The target is an outer membrane adhesin like protein from Enterobacteriaceae.

Target sequence: MGDKQGPVGPGDTTDDQSPTLSGEAEPGSVVDIYDNDEKIGSVIVDDEGKWSYTPDTPLAKGDHEITTTVTDPSGNTSEPSPGISFTVDPDPNQGDRG

Starting minibinder sequence: SAIDALKAAGYTPQPIKFKGLDLVMAGDNLFAIHNDKLYYADPETKKVKEVKPGEYSKLKKKRTPKQYIERIKLFKKHLKKLQ

Predicted structure:
Amino acid sequence: MGDKQGPVGPGDTTDDQSPTLSGEAEPGSVVDIYDNDEKIGSVIVDDEGKWSYTPDTPLAKGDHEITTTVTDPSGNTSEPSPGISFTVDPDPNQGDRG
Amino acid sequence: SAIDALKAAGYTPQPIKFKGLDLVMAGDNLFAIHNDKLYYADPETKKVKEVKPGEYSKLKKKRTPKQYIERIKLFKKHLKKLQ
């Protein structure tokens, strides 16, 4: 079975250069998203305490570690989240092996 | 629609519903949608203004979390007046 597109988990390899990231936090908070310590975007947490982010620019091939910080509506910023690491390979070897 | 205009300008708009507001993130800009119009809140001047196509890039603004939070407060204050 070859690798497939879709949501990424820790340590996965994906061919999706625009993976959708998601999580939960206090409603109204700002989530800053970092890729290898470079801020790539921000989102607002909705009324249900959920956030979702899809990169505007396709991620480069190779290894990525995504971290996030959350700033609550009072202006307090969390420590960075534990990183989620994965590899982007837009031309995955079909040399999957069975 | 306001979302379609952002897409045509090259953004990947991210709609967010919060406290009765229809917010949208596009690029590093936070907007609000009200009656299918797009609004921007300037935390420095405290003003909320409708944004037309072609004005999006002129809105290069500070992207700190505090600025986003202040923009949301301004949207809540000013868009209630539009109702």

Every structure here, and every verdict on binding, comes from computational prediction rather than measurement.

The first mutant combines F18L, K66R, I69L and R71Q, and is predicted to strengthen binding. In the binder's first strand, Leu18 keeps phenylalanine's packing against target Pro27 and Gly28 but gives up Asp47. In the second helix, Arg66 hydrogen-bonds to the backbone of target Gly75, which lysine only grazed. Leu69 covers target Val30 and Pro73 as isoleucine did, and position 71 stays clear of the target. Arginine's longer reach may help, but no replacement can be credited alone. This mutant becomes the current lead.

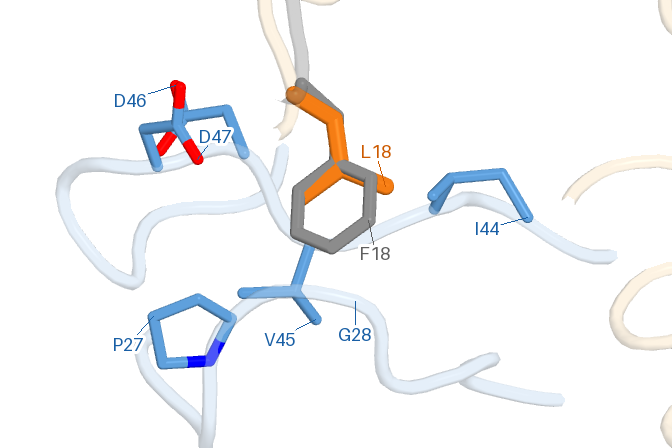
F18L near target Pro27, Gly28 and Asp47, with the old side chain gray, the new one orange and target residues blue. Here and below, any dashes link polar atoms that lie close in one sampled model; the text counts only contacts that most of the models share.

L69A with I72A is computed to be unfavorable. These helix positions lose their packing, Leu69 on target Val30 and Pro73 and Ile72 on target Ile44. Alanine is probably too short to reach those nonpolar side chains, and new contacts elsewhere do not compensate.

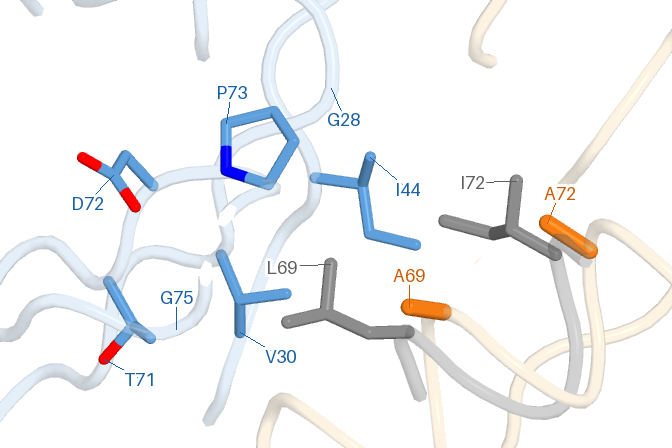
L69A and I72A near target Val30, Ile44 and Pro73.

Pairing I33L with R63Y is predicted to be beneficial. Binder position 33, in the third strand, has no lasting target contact either way. Loop residue Tyr63 makes the same backbone hydrogen bond to target Lys39 that arginine made. The contacts do not explain the gain, and both replacements pass into the current lead.

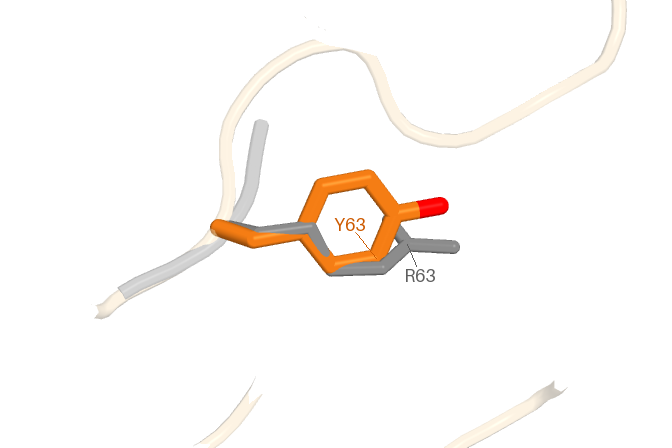
R63Y, with no target residue close enough to be drawn.

The mutant carrying L30V and H78L is computed to be favorable. In the binder's third strand, Val30 packs against target Ile44, which leucine only brushed, while helix position 78 stays off the interface. Binder Leu23 also gains contact with Ile44, and Met25 with target Val43. A snugger nonpolar cluster may outweigh the new approach of binder Asp28 to the like-charged target Asp56. This is now the current lead.

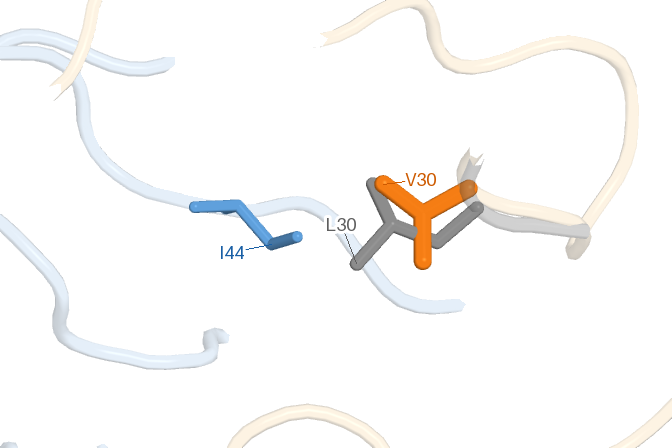
L30V beside target Ile44.

Together, L69H and I72L are predicted to be neutral. Binder His69 retains leucine's packing on target Val30 and Pro73, adds Thr71, and hydrogen-bonds to the Gly28 backbone. Leu72 still meets target Ile44. Binder Arg66 loses its hydrogen bond, however, so gains and losses may cancel. The current lead stays.

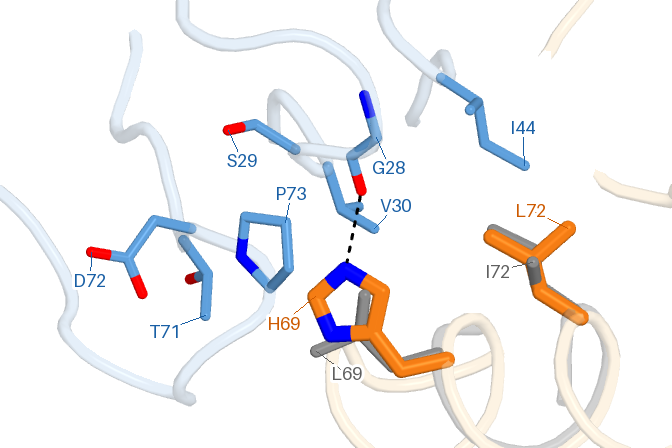
L69H and I72L near target Gly28, Val30, Ile44 and Pro73.

L18N plus L23E is predicted to weaken binding greatly. Binder Asn18 leaves target Pro27 and Gly28 and only skims Asp46 and Asp47. In the second strand, Glu23 hardly reaches target Ile44, where leucine packed. Polar groups are costly to strip of water and likely make poor substitutes on these nonpolar surfaces.

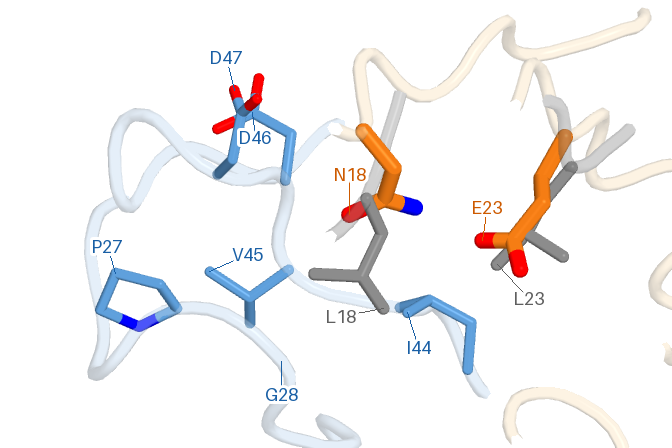
L18N and L23E near target Pro27, Gly28, Ile44 and Asp47.

A mutant with Q14L, M25L, R66K and L69A is computed to be strongly unfavorable. Leucine at binder position 14, in the first strand, cannot make glutamine's side-chain hydrogen bonds, and those to target Ser52 disappear. Leu25 keeps target Val43 but loses Ile44, while Lys66 and Ala69 make no lasting contact. With both sheet and helix loosened, the blame cannot be assigned to one site.

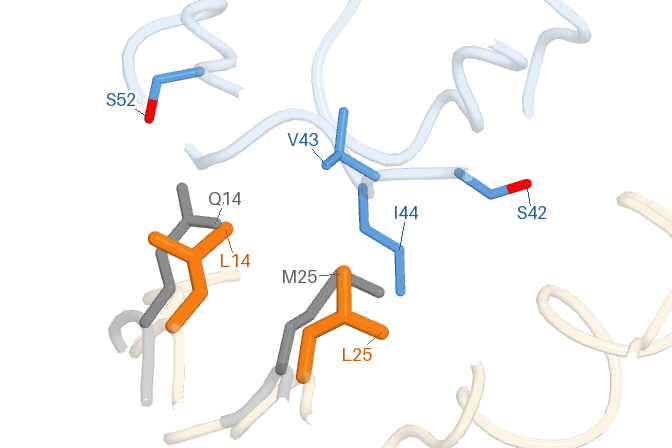
M25L and Q14L near target Val43, Ile44 and Ser52.

For I16L, L23V, Y63F and P65Q, the prediction is severely deleterious. Binder Leu16 and Val23 both let go of target Ile44, suggesting that shape matters even among nonpolar side chains. Phe63 loses the backbone bond to target Lys39. At helix position 65, glutamine gives up proline's contact with target Asp32 but hydrogen-bonds to the backbones of Asp72 and Pro73, apparently too little to offset the losses.

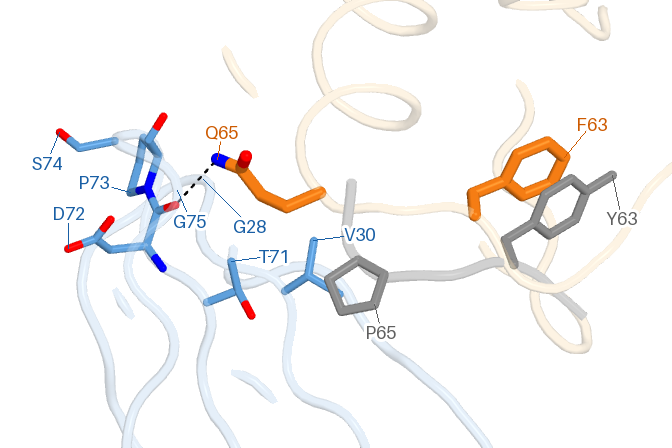
P65Q and Y63F, with target Val30, Thr71, Asp72 and Pro73.

Combining K19Y and L23T is predicted to weaken binding. The binder's loop position 19 keeps its hydrogen bond to target Asp47, which uses the binder's main chain. Thr23, shorter and more polar than leucine, no longer reaches target Ile44, and binder Arg66 leaves target Gly75. The lost packing may matter, as may removing a positive charge near an aspartate.

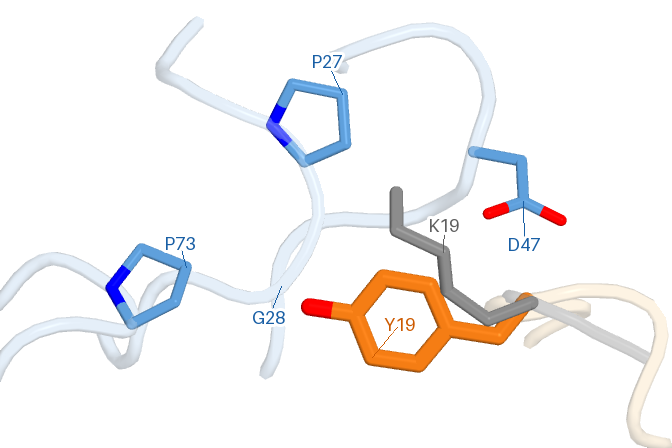
K19Y near target Pro27 and Asp47.

Q14L, V30L, V48I and L69K together are computed to be unfavorable. Binder Leu14 again forfeits the hydrogen bonds to target Ser52, and Leu30 and Leu23 both slip from their packing on target Ile44. Position 48, in the fifth strand, remains away from the target. Lys69 trades packing on target Val30 and Pro73 for a hydrogen bond to the Pro73 backbone, probably a poor exchange.

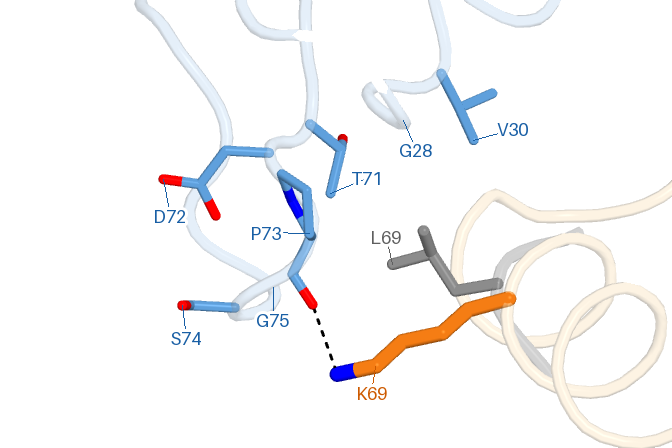
L69K near target Val30 and Pro73.

With V30P and Y68W, binding is predicted to weaken. Binder Pro30 still packs on target Ile44. In the helix, Trp68 extends tyrosine's contacts with target Val30 and Ser42 to Val43 and Ile44. The contacts give no reason for the decline, though proline lacks a backbone NH and might strain the binder's strand.

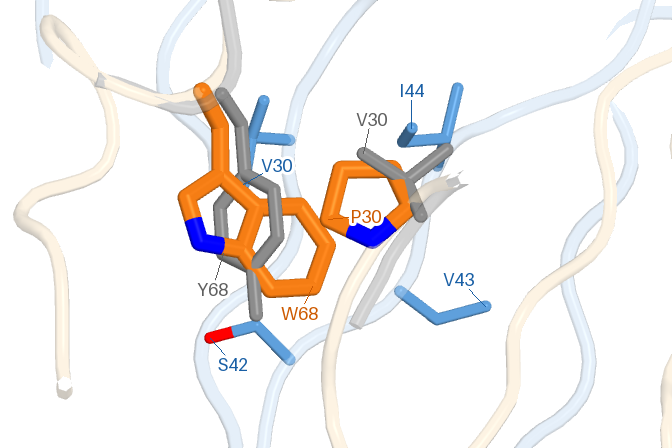
Y68W and V30P near target Val30, Ser42, Val43 and Ile44.

The set K19L, Y63E, P65Q and Y68H is predicted to be highly deleterious. The complex cannot be modelled reliably, so the new contacts are unknown. In the current lead, binder positions 19 and 63 make backbone bonds to target Asp47 and Lys39, while Pro65 and Tyr68 both rest on target Val30. Making that pair more polar may undermine the helix's seat.

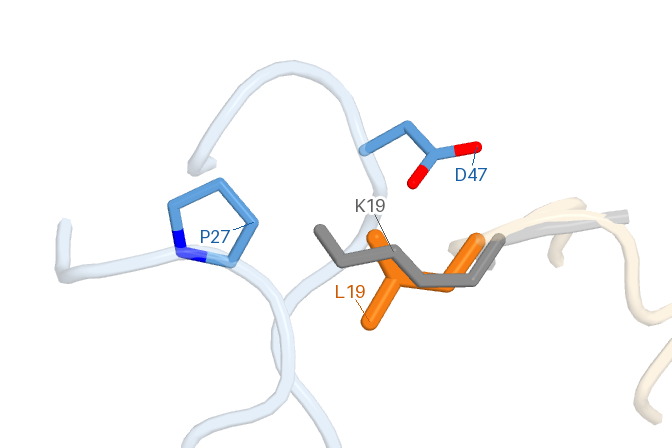
K19L near target Pro27 and Asp47, with the mutant laid onto the current lead's pose.

Introducing Q14F, L18R, Y63H and L69N is predicted to weaken binding sharply. Binder Phe14 swaps the Ser52 hydrogen bonds for packing on target Tyr53 and Thr54. Arg18 forms a salt bridge with target Asp47 but loses Pro27. His63 merely grazes target Lys39, and Asn69 gives up leucine's packing on target Val30 and Pro73. An exposed salt bridge competes with water and seemingly cannot repay so much.

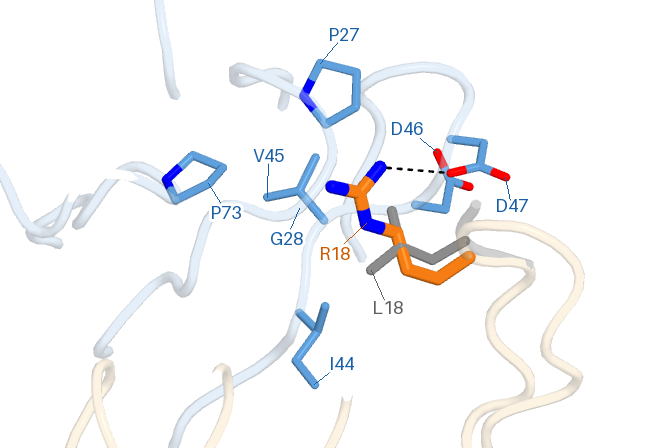
L18R near target Pro27, Gly28 and Asp47.

I16P with K17H, both in the binder's first strand, is computed to be very unfavorable. Pro16 keeps target Asp46 but loses Ile44, while His17 preserves lysine's main-chain hydrogen bond with the Asp47 backbone. Nearby, binder Gln14 loses its bonds to target Ser52, so proline may distort the strand as well as remove packing.

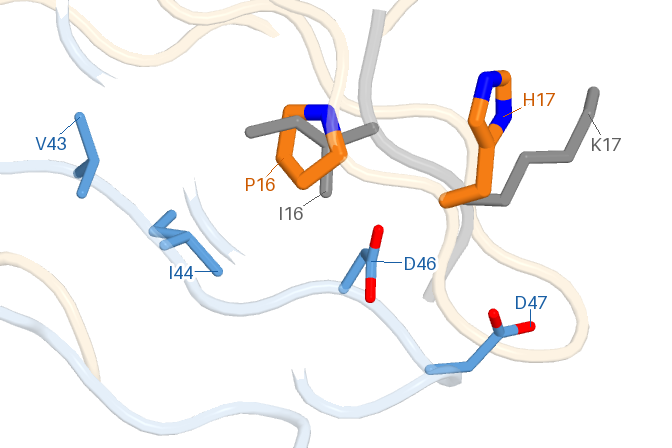
I16P and K17H near target Ile44, Asp46 and Asp47.

The pair K19R and M25W is predicted to be deleterious. Binder Arg19 keeps both the positive charge and the backbone bond to target Asp47. Trp25 retains methionine's packing on target Val43 and Ile44 and adds packing and a hydrogen bond at Ser42. Yet binder Leu23 comes off Ile44, perhaps crowded by the large ring.

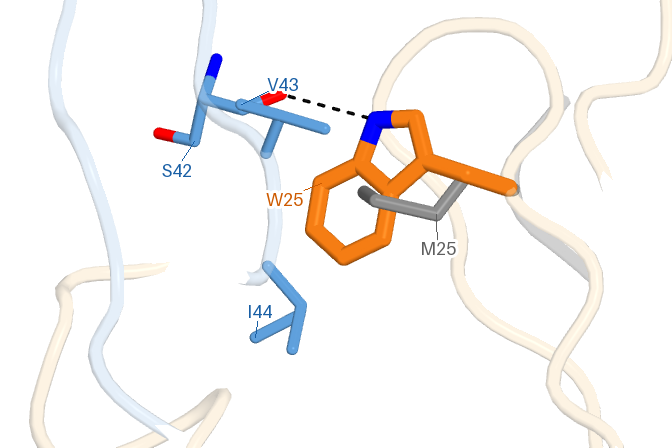
M25W beside target Ser42, Val43 and Ile44.

Placing P65K and L69K in the helix is computed to be heavily unfavorable, and no trustworthy arrangement of the complex emerges. Binder Pro65 had packed on target Val30, Asp32 and Thr71, and Leu69 on target Val30 and Pro73. Two flexible, charged side chains probably suit this largely nonpolar patch badly, even on an acidic target.

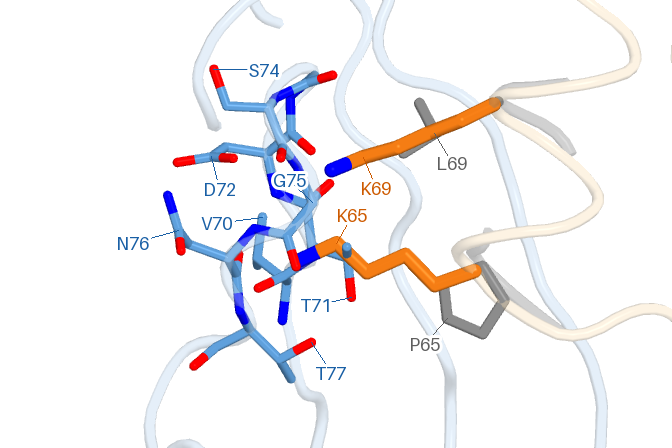
L69K and P65K near target Thr71, Asp72 and Pro73, with the mutant laid onto the current lead's pose.

The mutant bearing Q14N, L18Y, P65H and L69K is predicted to weaken binding. Binder Asn14 keeps only the bond to the backbone of target Ser52, and Tyr18 packs on target Pro27 and Gly28 as leucine did. His65 loses target Asp32, and Lys69 again exchanges packing for a bond to the Pro73 backbone. Binder Leu23 loses its packing and Arg66 its hydrogen bond, so the cost may be widely shared.

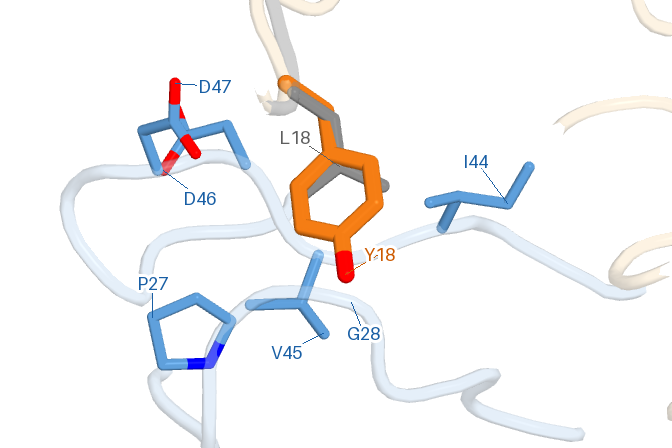
L18Y near target Pro27, Gly28 and Asp47.

The best design overall is therefore the fourth mutant, which carries F18L, L30V, I33L, R63Y, K66R, I69L, R71Q and H78L. It is predicted to bind far better than the starting design, with a confidently modelled interface.

Final sequence: SAIDALKAAGYTPQPIKLKGLDLVMAGDNVFALHNDKLYYADPETKKVKEVKPGEYSKLKKKYTPRQYLEQIKLFKKLLKKLQ

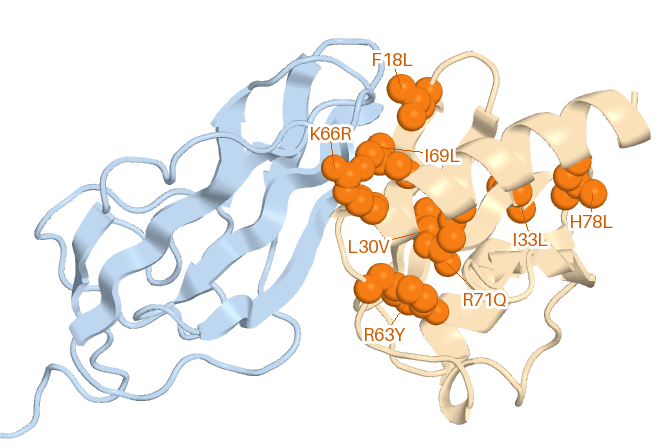
The final complex, with the target pale blue, the binder pale orange and side chains that differ from the start as orange spheres.

The predictions favor a binder that covers two nonpolar patches, although replacements always came in groups and individual preferences remain inferences. Around target Val43 and Ile44, they favor closely fitting nonpolar side chains: binder Ile16, Leu23, Met25, Val30, and isoleucine or leucine at 72. Across target Val30, Thr71 and Pro73, they favor binder Pro65, Tyr68 and a residue at 69 that can pack, such as leucine or possibly histidine. Binder Leu18 adds nonpolar cover for target Pro27 and Gly28.

Hydrogen bonds frame this packing. Binder Gln14 reaches target Ser52 and Arg66 reaches Gly75, while the binder's backbone at 17 and 19 meets Asp47 and at 63 meets Lys39. The predictions argue against shortening the packing residues or putting charges in their place, against proline in the binder's strands, and against tryptophan at 25 or 68, where extra contacts come with no computed gain.